Q: The target is the DUF4325 domain-containing protein from Streptococcus, or possibly one domain of it: MKRIELEFEDKTLIGLYGRSFGINVFDKQVKNEAKDESKVILVFPRYIETVGSSFAQGLLSEDLERFGYEYVRNKYQIVSETKGFEKQFWRGFVNE

The starting nanobody, numbered sequentially along the chain: DVQLVESGGGVVQPGGSLRLSCVASGYTSSIAVIGWYRQAPGKEREKVAHIFWDGRIRYADSAKGRFTISRDESKNTVYLQMNSLRPEDTAAYYCRAQSSTGPNSYWGQGTLVTVSS

Structure prediction before any mutation:
């Protein structure tokens, strides 16, 4: 099980928005470390308090497109100190 | 782009009040969250208060009970009402907006608040 602690250059960010931003974060911080892993923990920094549906979809879009929702939901665990963040992260995948 | 212009800073005695204004222009419909940061001399910039696009409001612990953030959508203006000011509130106050479509942040030039006897 691989633990990946996400980091953002702008520490003043409060929320994560935008599909392209999500794709970029995956490519830069997740793709290589998750490549051969069956389980991955994505840890979001405390300063990130919310996540938009497009960002979450962008972040996991490569795996989602190739293997579908059940694969992605089983592979990736979302961790944050912000209450309700994990629920918010996955919410966009259901409302498609 | 979004442009932000702050006003309302000044010098005030401890216990006093100030109201800061931040006028937003440009693509203001793309703002996901807007609010206030401050930076005191020798310190890192810190959150003060923010309003999200859905109306949720968050305050930093240092601001709770003393500061109130509000928004007038008809004027594209966000206010920070600061009451019971203390010398440790002395800082440059910055308006900041974050885009709903990407990682972009927009900053105003700042307005100075000095709390001294």
């Amino acid at each position: 099980m691989k633990r990946i602690e996400l980091e953002f250059e702008d520490k003043t960010l409060i929320g994560l928005y935008g599909r392209s931003f999500g794709i970029n974060v995956f490519d830069k911080q997740v793709k290589n470390e998750a490549k051969d892993e069956s389980k991955v923990i994505l840890v979001f920094p405390r300063y990130i308090e919310t996540v938009g549906s497009s960002f979450a979809q962008g972040l996991l879009s490569e795996d989602l497109e190739r293997f579908g929702y059940e694969y992605v939901r089983n592979k990736y665990q979302i961790v944050s100190e912000t209450k309700g963040f994990e629920k918010q992260f996955w919410r966009g995948f259901v409302n498609e | 782009d979004v442009q932000l212009v702050e006003s309302g800073g000044g010098v005030v005695q401890p216990g006093g009040s100030l109201r800061l204004s931040c006028v937003a222009s440009g693509y203001t419909s793309s703002i996901a969250v807007i609010g206030w940061y401050r930076q005191a001399p020798g310190k890192e910039r810190e959150k003060v208060a923010h309003i999200f696009w859905d109306g949720r409001i968050r305050y930093a612990d240092s601001a709770k009970g003393r500061f109130t953030i509000s928004r007038d959508e008809s004027k594209n203006t966000v206010y920070l009402q600061m009451n019971s000011l203390r010398p440790e509130d002395t800082a440059a106050y910055y308006c900041r907006a974050q885009s709903s479509t990407g990682p972009n942040s927009y900053w105003g030039q700042g307005t100075l608040v000095t709390v001294s006897s």

A: All the structures and binding effects here are computed predictions, not experimental findings.

Q: Consider S100L in the binder's CDR3, where serine grazes target Y17 and G18. Does it raise, lower, or preserve predicted binding?

A: Preserves it, so the parent, the best design so far, stays. Leucine only grazes the same residues, apparently burying little extra surface.

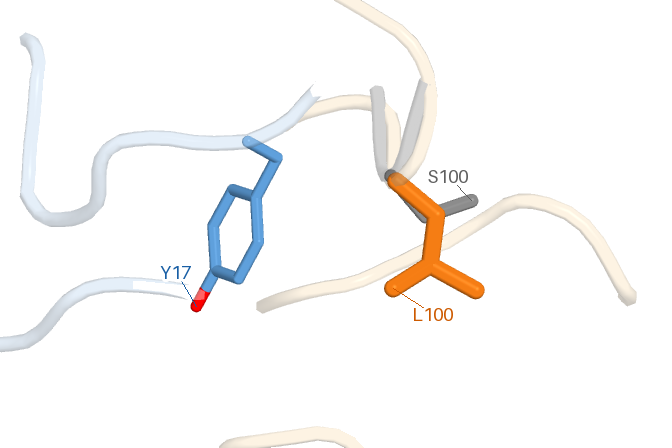
S100L beside target Y17, with the old side chain gray, the new one orange and the target blue. These views use one predicted model apiece and draw its polar contacts as dashes; the text counts only contacts that most of the models share.

Q: Binder T101 brushes target Y17 and G18, and P103 rests on target F21. Is predicted binding better after T101L and P103E, or not?

A: Not better; about unchanged, and neither is kept. L101 skims only G18, while glutamate takes over the F21 contact, probably through its nonpolar stem.

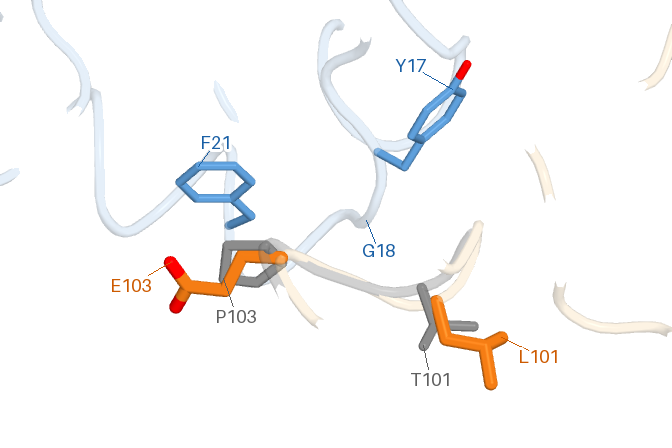
P103E and T101L with target Y17, G18 and F21.

Q: Binder G102 lightly touches target Y17 and G18. If G102N were made, would predicted binding suffer?

A: Yes, it would, and the edit is dropped. The complex cannot be placed reliably, leaving no contacts to interpret. Glycine allows unusual backbone angles, which may matter beside the rigid P103.

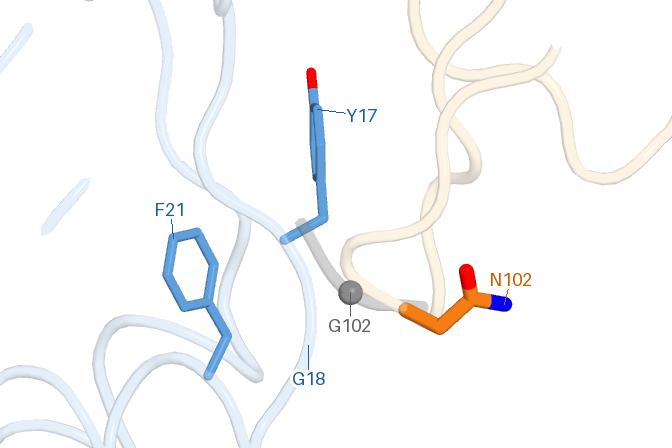
G102N with target Y17, G18 and F21.

Q: H50, in the binder's CDR2, lies against target I14. Will H50Y let the binder engage the target more strongly in the model?

A: Yes, more strongly, and this becomes the parent. Tyrosine keeps the I14 contact, and also packs against target E49 and hydrogen-bonds to it. Binder V33 now meets I14, and binder K47 gains target T12 and the L13 backbone, though binder W107 leaves T12. A ring tipped with a hydroxyl seems to suit a greasy side chain next to an acid.

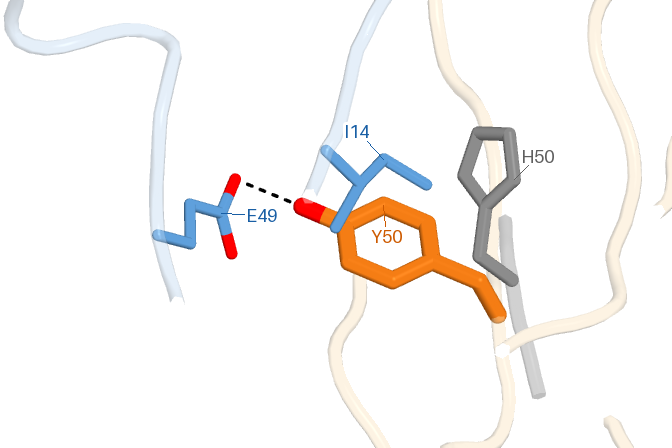
H50Y with target I14 and E49.

Q: Consider Y50H with T101D. The tyrosine holds target I14 and E49, while the threonine skims target Y17 and G18. Does the pair raise, lower, or preserve predicted binding?

A: Lowers it, so the parent stands. Histidine loses E49 and the neighbors' gains vanish, although W107 returns to target T12 and binder S105 hydrogen-bonds to target D10. D101 remains peripheral. Undoing the tyrosine probably explains at least part of the loss.

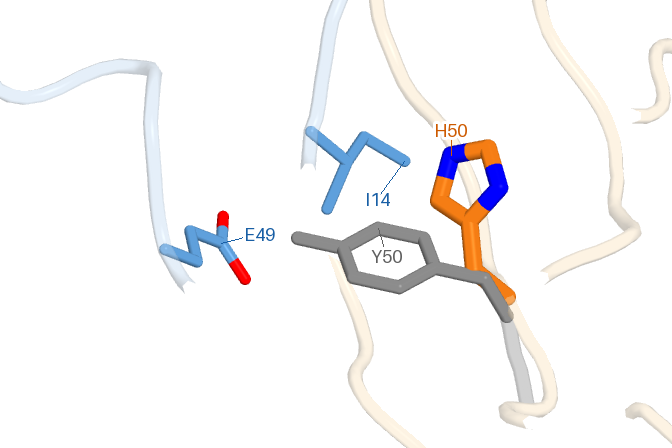
Y50H with target I14 and E49.

Q: Binder Y50 spans target I14 and E49, and S105 in CDR3 just reaches target L13. Is predicted binding better after Y50I and S105G, or not?

A: Not. It's far worse, with no dependable pose, and both are discarded. Isoleucine has no hydroxyl for E49, and glycine may loosen the loop, but their effects cannot be separated.

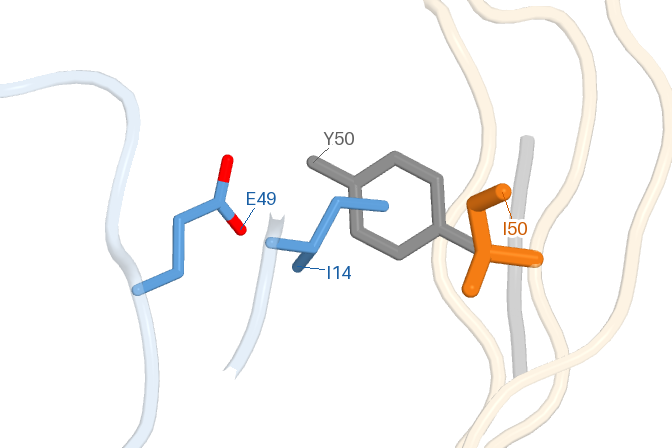
Y50I with target I14 and E49.

Q: Binder G102 sits at the edge of target Y17 and G18, with P103 against target F21. If G102N and P103E were made together, would predicted binding suffer?

A: No, it would actually improve, and both join Y50 in the parent. The contacts stay the same, so they don't explain the gain. Perhaps the loop accommodates asparagine once the neighboring proline is gone, although position 50 also differs from the earlier G102N round.

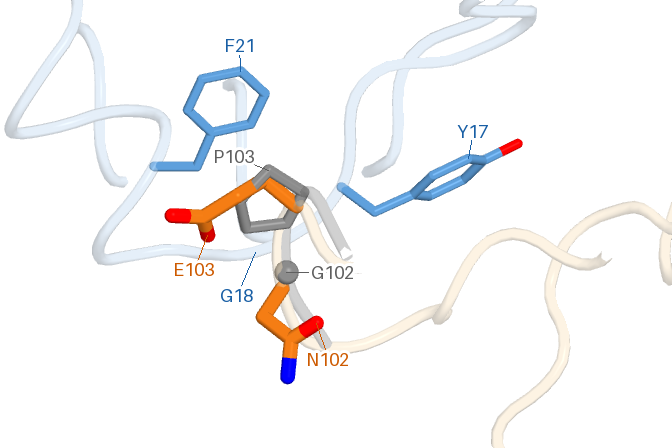
P103E and G102N with target Y17, G18 and F21.

Q: Binder S99 grazes target Y17, and E103 leans on target F21. Will S99P and E103P give stronger predicted engagement?

A: No, much weaker, and the parent is retained. Each proline touches what its predecessor did. The cost may lie in backbone strain, with one proline added at 99 and another back beside N102.

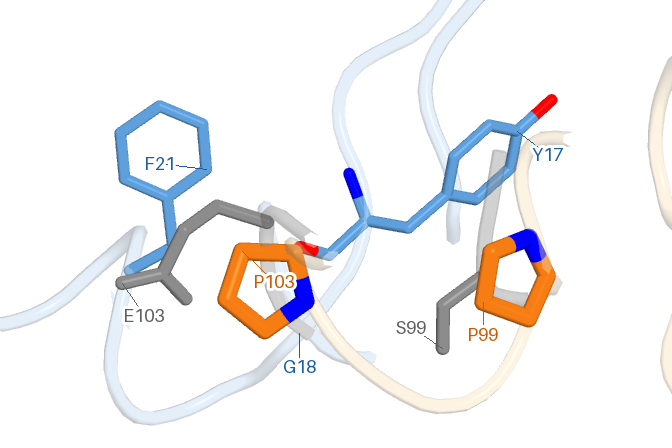
E103P and S99P with target Y17, G18 and F21.

Q: Consider T101D alone, where the binder's threonine now brushes target Y17, G18 and R19. Does it raise, lower, or preserve predicted binding?

A: Lowers it, so threonine stays. Aspartate skims only G18 and forms no salt bridge with R19, though binder Q98 gains packing on Y17. A charge that sheds water without finding a partner could be the cost.

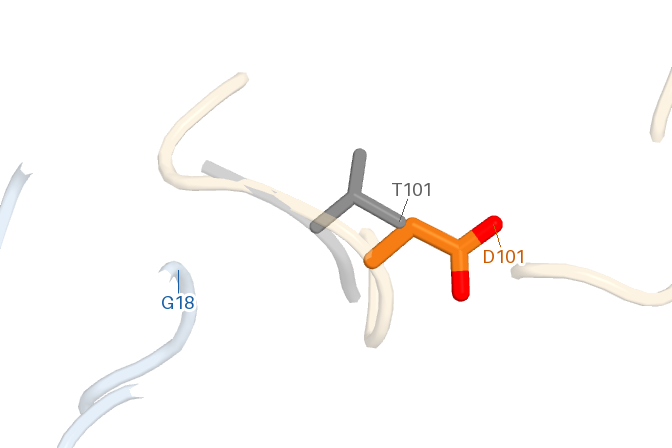
T101D beside target G18.

Q: Binder S99 and S100 both graze target Y17, and S100 also target G18. Is predicted binding better after S99P and S100E, or not?

A: Not. It's worse, and neither carries forward. The light contacts persist, Q98 packs on Y17, and binder E103 makes a backbone hydrogen bond with Y17. However, binder K47 loses its salt bridge to target E49, which may outweigh those gains.

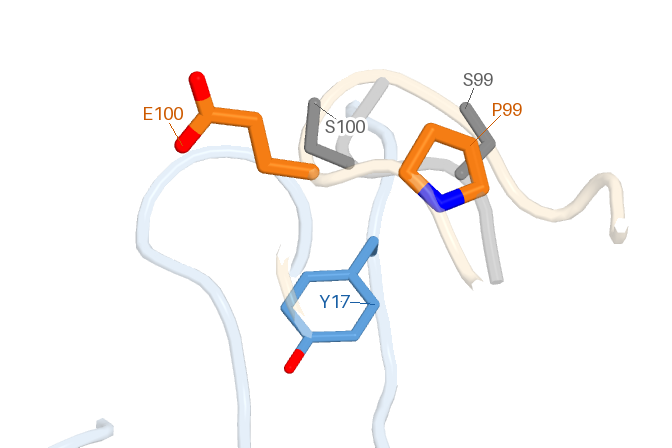
S100E and S99P beside target Y17.

Q: R56 in the binder's CDR2 skims target T50 and Q88, S99 skims target Y17, and T101 skims target Y17, G18 and R19. If R56N, S99E and T101L were made, would predicted binding suffer?

A: No, it would improve, and all three enter the parent. N56 has no lasting target contact, E99 still grazes Y17, and L101 brushes G18, R19 and target S54. Elsewhere, binder R58 hydrogen-bonds to the target's E49 backbone, Q98 packs on Y17, and W107 regains target T12. The benefit may come from better seating overall, and no single edit can claim it.

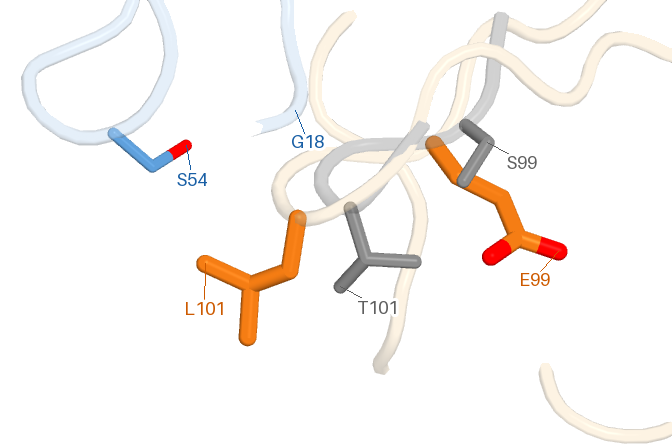
T101L and S99E with target G18 and S54.

Q: Binder S100 now lightly touches target Y17, G18 and S54. Will S100L let this parent engage the target more strongly in the model?

A: No, about as strongly, so serine remains. Leucine does pack against Y17 this time, but a new contact at the rim evidently need not bring a predicted gain.

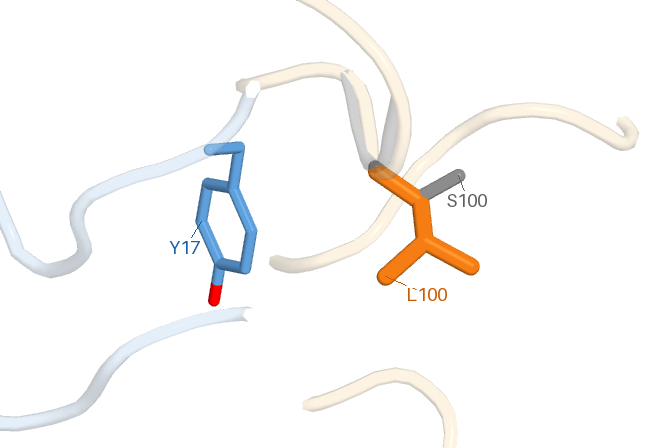
S100L beside target Y17.

Q: Consider S100D, L101T and N102G. All three binder residues brush target G18; S100 also reaches Y17 and S54, L101 reaches R19 and S54, and N102 reaches Y17. Do the edits raise, lower, or preserve predicted binding?

A: They lower it sharply and are set aside. Each new residue grazes only Y17 and G18, and W107 loses target T12. These small changes don't account for so large a drop, though an unpaired acid or a looser loop might contribute.

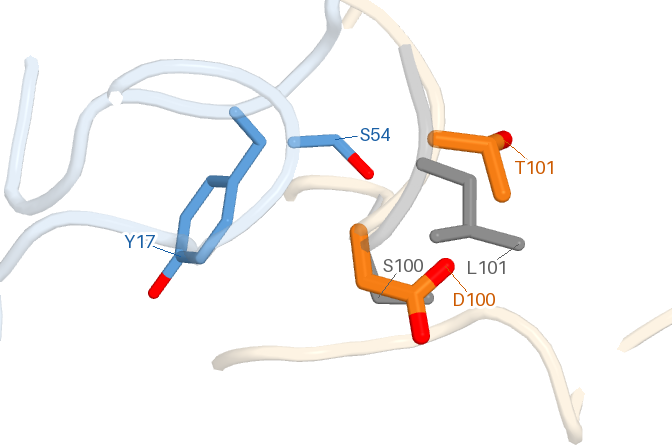
S100D and L101T with target Y17 and S54.

Q: Binder Y50 holds target I14 and E49. R96, in CDR3, forms a salt bridge with target D10, hydrogen-bonds to the side chain and backbone of T12, and packs on L13. L101 skims target G18, R19 and S54. Is predicted binding better after Y50F, R96Q and L101Q, or not?

A: Not. It's far worse, and the parent holds. F50 keeps only I14, Q96 keeps only the T12 backbone bond, and Q101 skims G18 and S54. Binder K47 also loses target T12, L13 and I14. Removing the partners of both D10 and E49 is a likely cause, though no edit is isolated.

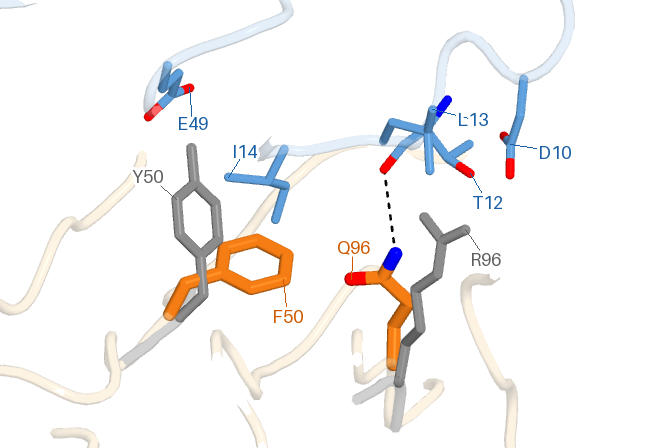
R96Q and Y50F with target D10, T12, L13, I14 and E49.

Q: Binder Y50 contacts target I14 and E49, and E103 lies on target F21. If Y50H and E103P were made, would predicted binding suffer?

A: Yes, severely, so both are rejected. H50 retains I14 but not E49, binder R58 loses the E49 backbone, and binder Y37 loses I14. P103 still covers F21, but it again follows N102, a pairing that has fared poorly each time. Both edits may contribute.

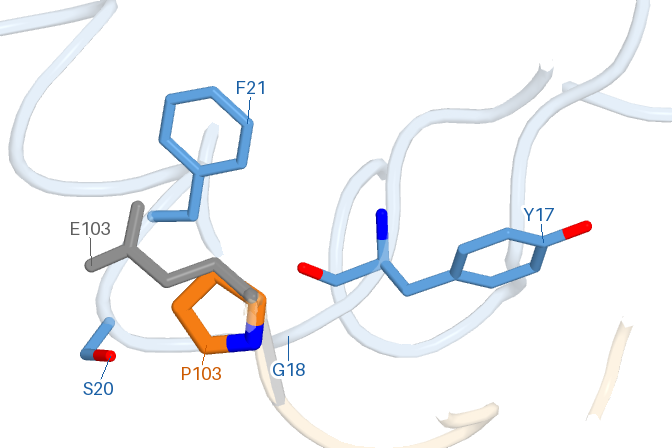
E103P with target Y17, G18, S20 and F21.

Q: Binder L101 grazes target G18, R19 and S54, and N102 grazes target Y17 and G18. Will L101H and N102E give stronger predicted engagement?

A: No, far weaker, and the parent is unchanged. The new residues touch the same spots, while W107 slips off target T12. The contacts explain little, but another acid near binder E99 and E103 could disturb the loop.

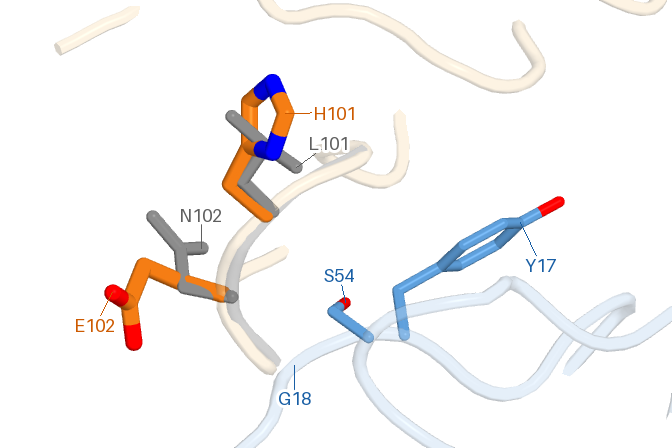
L101H and N102E with target Y17, G18 and S54.

Q: Which design comes out best?

A: The one carrying H50Y, R56N, S99E, T101L, G102N and P103E. It has a confidently modelled interface and is predicted to bind far better than the start.

Its sequence is: DVQLVESGGGVVQPGGSLRLSCVASGYTSSIAVIGWYRQAPGKEREKVAYIFWDGNIRYADSAKGRFTISRDESKNTVYLQMNSLRPEDTAAYYCRAQESLNENSYWGQGTLVTVSS

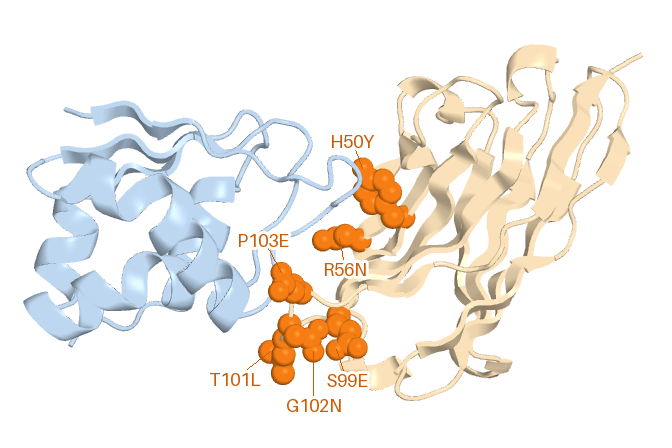
The final complex, with the target pale blue, the binder pale orange and the side chains that differ from the start as orange spheres.

Q: What does this target want from a binder?

A: The predictions favor a close fit along the target's D10 to G15 loop, with polar partners for D10 and E49. Binder V33, Y37, K47, Y50 and F52 gather around target I14, while Y37, K47 and W107 pack on target T12. Tyrosine at 50 has the clearest support, offering a ring for I14 and a hydroxyl for E49. Positive side chains meet the acids: K47 and R58 at E49, and R96 at D10. Binder Q98 hydrogen-bonds to the target's I14 and G15 backbone and joins A32 against target Y17. Most of these positions are never varied, so their roles rest on modelled contacts alone.

At the CDR3 tip, the predictions favor E99, L101, N102 and E103, the last resting on target F21, though all arrive in combinations. Position 100 takes serine or leucine about equally. They disfavor aspartate at 101 and proline at 103 after N102. With less certainty about the cause, they also disfavor designs that replace Y50 or R96, put proline at 99, or add an acid at 100 or 102.